Changing a nanobody against the ribonuclease P protein component

The target is the ribonuclease P protein component from Halieaceae.

Target sequence: MTDSKQDSSFGRHKRLLTKSDYQHVFDNAPFKASSQSFLLLAKPSLGDTSRLGLVIAKKHIKTAVGRNRVKRQARELFRCQKEGALPLDMILLARSGAGSLDTKFIRIAITKMIEKVQTQASRNVSEHRKANASVAD

Starting nanobody, with both chains numbered sequentially: EVQLVESGGGLVQAGESLRLSCAASGSLSGLYGIGWYRQPPGKQREGVAAIYFGYMIEYAESVKGRFAISKANAKNTVYLQMNSLRPEDTAVYYCKVHLLRGAYWGQGTQVTVSS

Computed backbone of the complex, before any changes:
Amino acid sequence: MTDSKQDSSFGRHKRLLTKSDYQHVFDNAPFKASSQSFLLLAKPSLGDTSRLGLVIAKKHIKTAVGRNRVKRQARELFRCQKEGALPLDMILLARSGAGSLDTKFIRIAITKMIEKVQTQASRNVSEHRKANASVAD
Amino acid sequence: EVQLVESGGGLVQAGESLRLSCAASGSLSGLYGIGWYRQPPGKQREGVAAIYFGYMIEYAESVKGRFAISKANAKNTVYLQMNSLRPEDTAVYYCKVHLLRGAYWGQGTQVTVSS
């Protein structure tokens, strides 16, 4: 019940909105995760919050119902990230076969990929700090 | 515990330049980003430019080619060189640091561009 009160809509500030937004992630994503069914690309967000873009093509998931199911799960899992998560602009891409997964496996795959890119970003902070400590300016 | 010292704002005419600076100090464990945000009159705060991980630079589309963010030799200091200023660049400009534990904001400095 507590989560339903905080389950606000997936607003504009949480979405990649323009072709330029998507292109910036495609060109500049240092963080990546993949599974047989999905690819997740991520980069640090210039904005105050994480944003999500979706590339769920008909060639990979034939039915509208299947595409919408994946989109809903992705948006829910993205929205449920901890407040302490690093603000990342992310694109989730579906691959062939994603539409045949049941919801449980979709959620497992997306959850693991979000955790992986967050870990990559956190590790990058640690490597930046270590490099800075060993080279005095 | 996090101290941000901003400077360089002011009143200028369209087409002129300003250079903002921000020096961060205090408890900066987990620092991964530092950058500039602005709040135009009557509008929401928006990102302008940031450096992540000491090397990755991001710009808002509206300032690409006109603004340049750079890192000073001194630790945790960044500059925003703002060239070819336009009246729509008028805003309070804020420095922001991104730490793993959260973000911290400067007090803001006013930039006013008259036509």

All structures and binding effects described here are computed predictions, and none has been measured.

Mutant 1. The likely effect of L100S is that binding gets much stronger. In the binder's CDR3, Leu100 lies against target Leu86 and Val125, whereas the smaller serine only grazes Val125. Meanwhile, binder Tyr32 and His98 settle onto target Pro87, and Tyr32 hydrogen-bonds to its backbone. The benefit probably comes from these neighbors seating better. This becomes the working design.

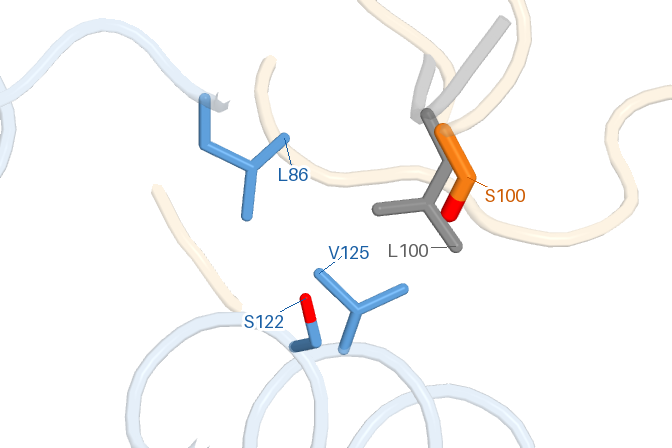
L100S beside target Leu86, Ser122 and Val125, with the old side chain gray, the new one orange and target residues blue. These views use one predicted model apiece and draw its polar contacts as dashes; a bond that most other predictions lack is treated as absent in the text.

Mutant 2. With L31Y/F53R/E58N, predicted affinity worsens sharply, and no reliable bound arrangement emerges. In the working design, CDR2's Phe53 covers target Phe31, Pro44, Asn124 and Val125, a largely nonpolar patch that seems ill suited to arginine. Asn58 also cannot reproduce binder Glu58's salt bridge to target Lys43, and Tyr31 adds bulk to CDR1. The blame cannot be divided, and all three are dropped.

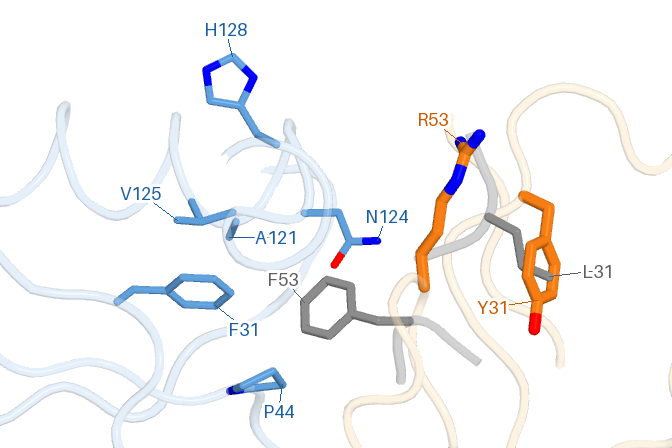
F53R and L31Y, with target Phe31, Pro44, Asn124, Val125 and His128.

Mutant 3. In the prediction, G30L/L31A/G54W/E58I appears to compromise binding. Binder Leu30 reaches target Arg129, the Ala31 backbone hydrogen-bonds to target His128 and Asn132, and Trp54 also engages His128. Binder Ile58 gives up the salt bridge for nonpolar contact with target His24, Pro44 and Leu46. However, binder Tyr32 leaves target Pro87, which may outweigh these additions. The working design stays.

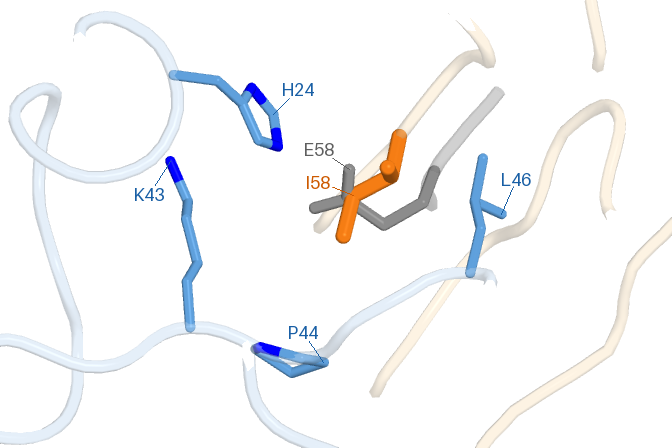
E58I, with target His24, Lys43, Pro44 and Leu46.

Mutant 4. F53G, in the binder's CDR2, is predicted to strongly disfavor binding. The model no longer finds a dependable complex. Glycine removes the ring that covers target Phe31, Pro44, Asn124 and Val125, and it makes the loop more flexible. Because this change comes alone, it is good evidence that the side chain helps anchor the binder. Phe53 is kept.

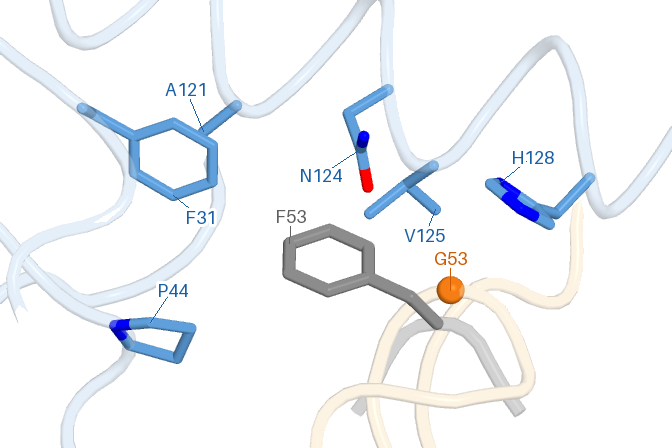
F53G, with target Phe31, Pro44, Asn124 and Val125.

Mutant 5. The modeled complex suggests that L31I/G54T/H98V/S100L tightens binding relative to the working design. Binder Val98 keeps contact with target Pro87 and adds Leu46, while the restored Leu100 again covers target Leu86 and Val125. Binder Ile31 only brushes the target, and Thr54 has no consistent partner. The binder shifts, bringing its Tyr37 and Ala50 against target Leu46. Broader nonpolar packing plausibly explains the gain, and leucine at 100 is evidently acceptable in this setting. All four changes are carried forward.

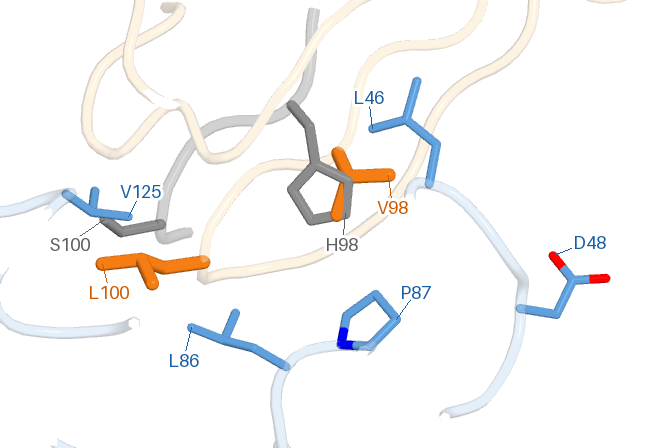
H98V and S100L, with target Leu46, Leu86, Pro87 and Val125.

Mutant 6. For the binder carrying I31V/G33D/G35S/Y59F, predicted association is heavily disfavored, with no trustworthy placement on the target. All four original residues make only glancing contact, but binder Gly33 and Gly35 sit close to target Leu46. Side chains there may crowd that leucine, and aspartate would put a charge beside it. Neither idea is tested separately, and the mutant is set aside.

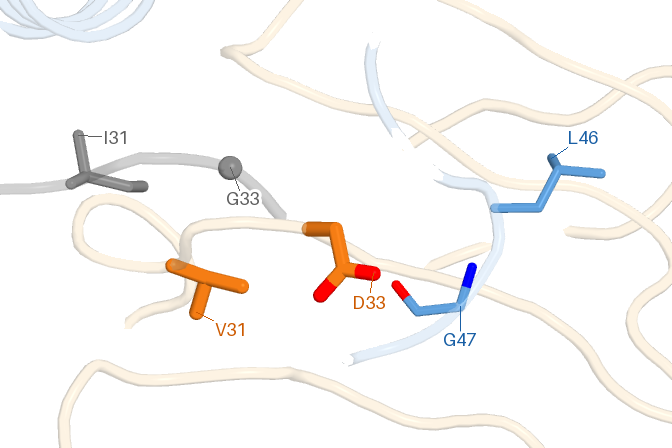
G33D and I31V, with target Leu46 and Gly47.

Mutant 7. The likely effect of E58R is that binding gets neither stronger nor weaker. Binder Glu58 pairs with target Lys43. With the binder shifted, arginine instead pairs with target Asp89 and rests on His24, but it also approaches the like charge of target Arg51. This part of the target offers partners for either charge, so the trade probably evens out. Glu58 remains.

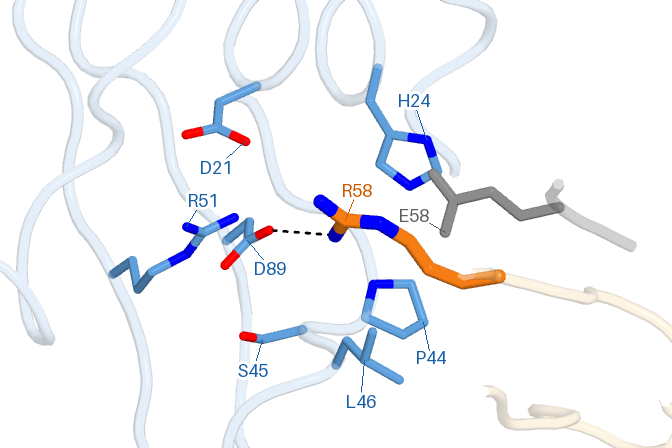
E58R, with target His24, Arg51 and Asp89.

Mutant 8. With Y52F/T54G/V98Q, computed affinity improves. Binder Tyr52 touches target Pro44, Ser45 and Leu46 and hydrogen-bonds to the Leu46 backbone, while phenylalanine keeps only Pro44. Binder Gln98 holds target Pro87 but releases Leu46, and Gly54 just brushes target Asn132. As the binder shifts, its Tyr37 meets target Gly47 and its Glu58 hydrogen-bonds to target His24. With contacts both lost and gained, the cause is unclear. This is the new working design.

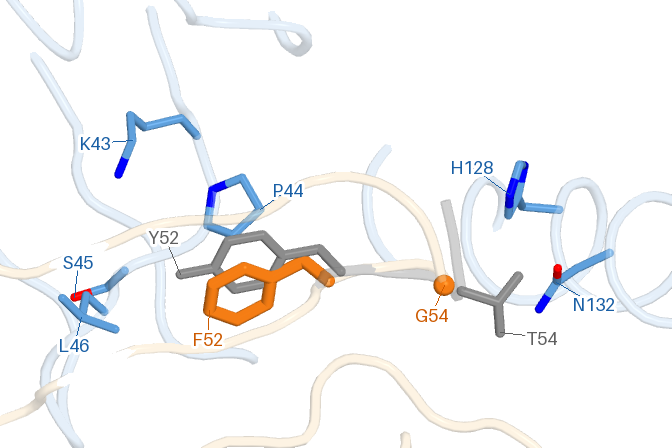
Y52F and T54G, with target Pro44, Ser45, Leu46 and Asn132.

Mutant 9. In the model, G30E/Y32L/A50I/Y55Q appears to compromise binding severely. Binder Glu30 gains a salt bridge to target Arg129, Ile50 presses on target Leu46, and Gln55 stays on target His128. But Leu32 loses the tyrosine's contact with target Pro44 and Pro87, including the backbone hydrogen bond. The binder moves, and its Gln98 also leaves Pro87. Losing that hold may cost more than the salt bridge returns. Nothing is kept.

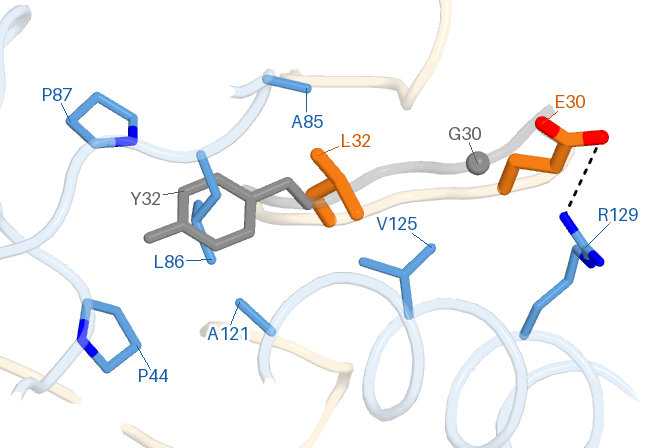
Y32L and G30E, with target Pro44, Leu86, Pro87, Val125 and Arg129.

Mutant 10. F53D/Y55R/Y59V/L99F, within the binder's CDR2 and CDR3, strongly disfavors predicted binding. Binder Asp53 hydrogen-bonds to target Asn124 but abandons Phe31, Pro44 and Val125, and Arg55 loses the tyrosine's contact with target His128. Binder positions 59 and 99 stay marginal. A small charged group is probably a poor substitute for the ring at 53, although the other changes may contribute. The working design is unchanged.

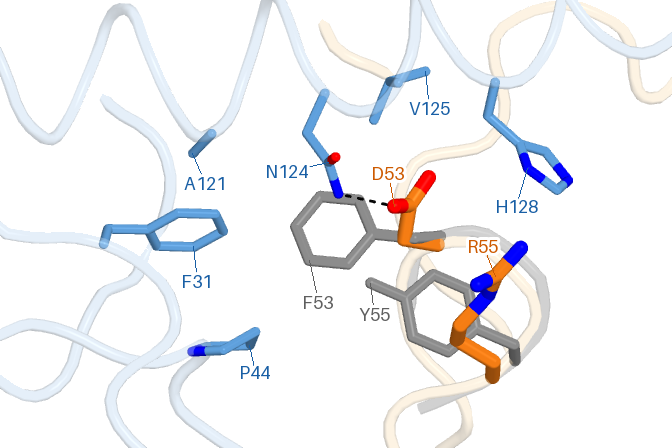
F53D and Y55R, with target Phe31, Pro44, Asn124, Val125 and His128.

Mutant 11. The modeled complex suggests that Y32F/Y55W/E58R/Q98R leaves binding about where it is. Binder Phe32 lacks the hydrogen bond to target Pro87 but preserves the ring's packing and adds target Leu88. Binder Arg98 trades Pro87 for target Leu86 and hydrogen bonds to the Gly84 and Ala85 backbone. Arg58 again pairs with target Asp89, while Trp55 only skims target His128. The ring at 32 may matter more than its hydroxyl, though compensation is possible. These changes are not adopted.

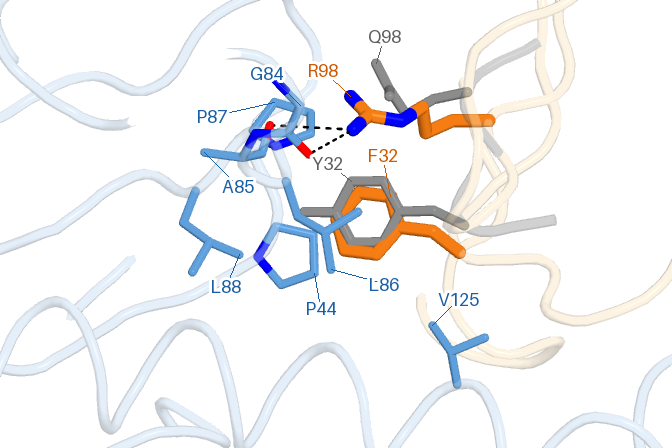
Y32F and Q98R, with target Gly84, Ala85, Leu86, Pro87 and Leu88.

Mutant 12. For the binder carrying G54P, computed association is far less favorable than for the working design. Binder Gly54 scarcely meets the target, and proline makes no lasting contact. Yet the neighboring Tyr55 loses target His128, and binder Tyr37 loses target Gly47. Since threonine appears at 54 in an improved design, the likely problem is proline's rigid backbone distorting CDR2. Glycine stays.

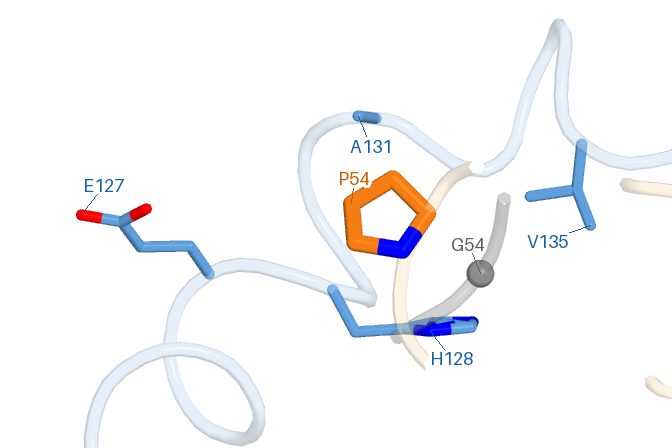
G54P, with the old binder overlaid on the new pose, and target Glu127, His128, Ala131 and Val135.

Mutant 13. The likely effect of S29Q/F52M/F53K/L100K is that binding gets much weaker. No credible complex is predicted. Lysines replace binder Phe53 and Leu100, which both cover target Val125 and nearby nonpolar surface, and burying charges there would be costly. Met52 also removes a ring from target Pro44, while binder position 29 is peripheral. The individual effects are unknown, and the mutant is discarded.

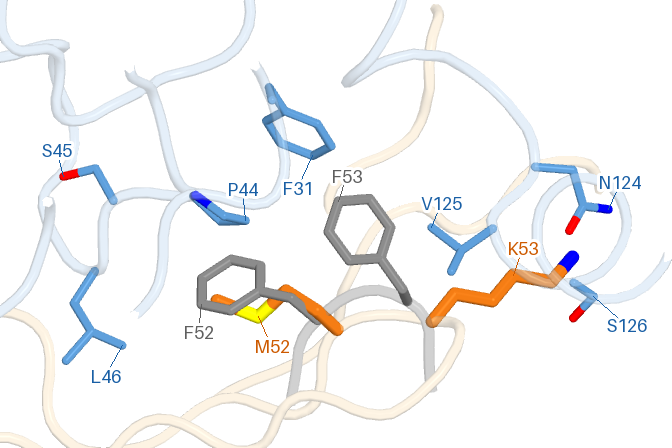
F53K and F52M, with target Phe31, Pro44, Asn124 and Val125.

Mutant 14. With Q98H, predicted affinity drops steeply. Binder Gln98 rests on target Pro87, but histidine only grazes target Leu46. The binder shifts, and its Tyr32 loses target Pro44, Pro87 and the backbone hydrogen bond. Histidine does reach Pro87 in mutant 1, beside Ser100, so its fit seems to depend on its neighbors. Gln98 is retained.

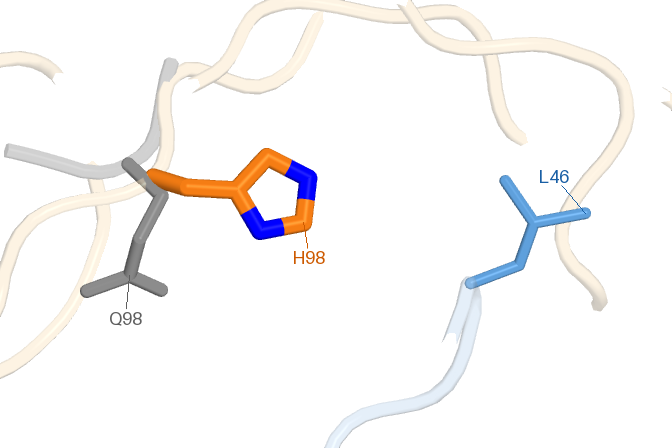
Q98H, with the old binder overlaid on the new pose, and target Leu46.

Mutant 15. By this calculation, G30P/Y55W/L100R appears to undermine binding badly. Binder Pro30 touches target Val125, and Trp55 moves from target His128 to Arg129. Binder Arg100 hydrogen-bonds to target Ser122 but gives up leucine's packing on Leu86 and Val125. Serine is well tolerated at 100 in mutant 1, so lost packing may not be the whole story: arginine's bulk and charge, or a stiffened CDR1, could also matter. None is carried forward.

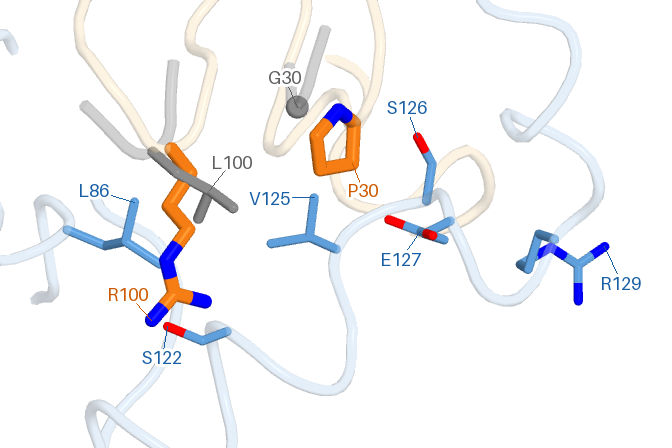
L100R and G30P, with target Leu86, Ser122, Val125 and Arg129.

Mutant 16. F53L/E58W/Q98H/L100I, within the binding loops, is expected to disfavor binding. Binder Leu53 keeps target Phe31 and Pro44 but misses Asn124 and Val125, and Ile100 retains only Val125. Binder Trp58 spreads over target His24, Ser45 and Leu46 without glutamate's hydrogen bond, and His98 does reach target Pro87 here. Thinner coverage of the target helix around Val125 may explain the decline. The working design stands.

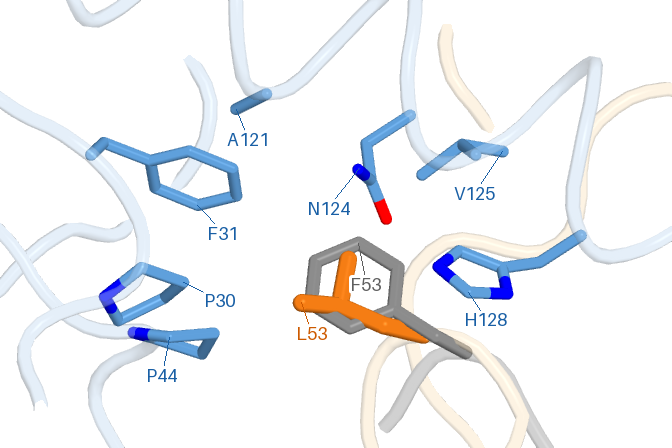
F53L, with target Phe31, Pro44, Asn124 and Val125.

Mutant 17. The modeled complex suggests that F53Y makes little difference to binding. Binder Tyr53 still covers target Phe31, Asn124 and Val125, losing Pro44 but adding a hydrogen bond to the Ala121 backbone. Keeping an aromatic ring seems to preserve most of what this site needs. Phe53 remains.

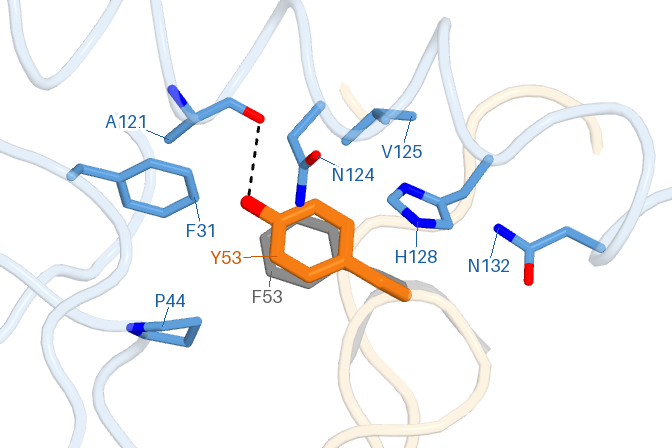
F53Y, with target Phe31, Pro44, Ala121, Asn124 and Val125.

Mutant 18. For the binder carrying K96R/Q98D/L100I, predicted association is strongly disfavored. Binder Arg96 forms a salt bridge with target Asp48, which lysine only approaches. However, Asp98 comes away from target Pro87, Ile100 loses target Leu86 and Ser122, and binder Trp105 no longer rests on Asp48. The new charge pair apparently cannot offset the lost packing, and these changes are dropped.

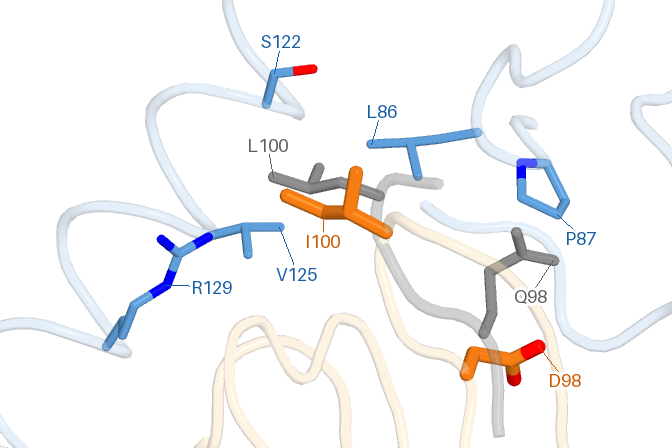
L100I and Q98D, with target Leu86, Pro87, Ser122 and Val125.

The best design overall is mutant 8, which differs from the start by L31I/Y52F/H98Q. It is predicted to bind much more strongly than the starting nanobody, with a confidently modeled interface.

Final sequence: EVQLVESGGGLVQAGESLRLSCAASGSLSGIYGIGWYRQPPGKQREGVAAIFFGYMIEYAESVKGRFAISKANAKNTVYLQMNSLRPEDTAVYYCKVQLLRGAYWGQGTQVTVSS

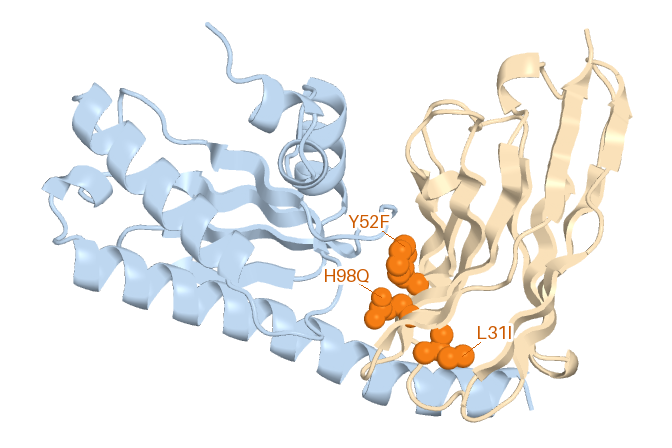
The whole final complex, with the target pale blue, the binder pale orange and side chains that differ from the start as orange spheres.

The predictions favor a binder built around aromatic rings at positions 53 and 32. Phenylalanine or tyrosine at 53 covers target Phe31, Asn124 and Val125. The ring at 32 spans target Pro44, Leu86, Pro87 and Val125, and glutamine at 98 appears to support its hold on Pro87. Leucine at 100 fits against target Leu86, Ser122 and Val125, although serine does better in the starting background.

Around this core, binder Phe52 and Met56 rest on target Pro44, and Tyr55 on target His128. From the binder's framework, Tyr37 hydrogen-bonds to the target Leu46 backbone, while Arg45 and Trp105 meet target Asp48. Binder position 58 accepts glutamate or arginine.

The clearest things to avoid, each predicted to be harmful on its own, are glycine at 53, proline at 54 and histidine at 98 in the final background. Charges at 53 or 100 and side chains at 33 and 35 also look unfavorable, though they appear only alongside other changes. Across these models, an added salt bridge or hydrogen bond rarely makes up for disturbed packing on target Pro44, Pro87 and Val125.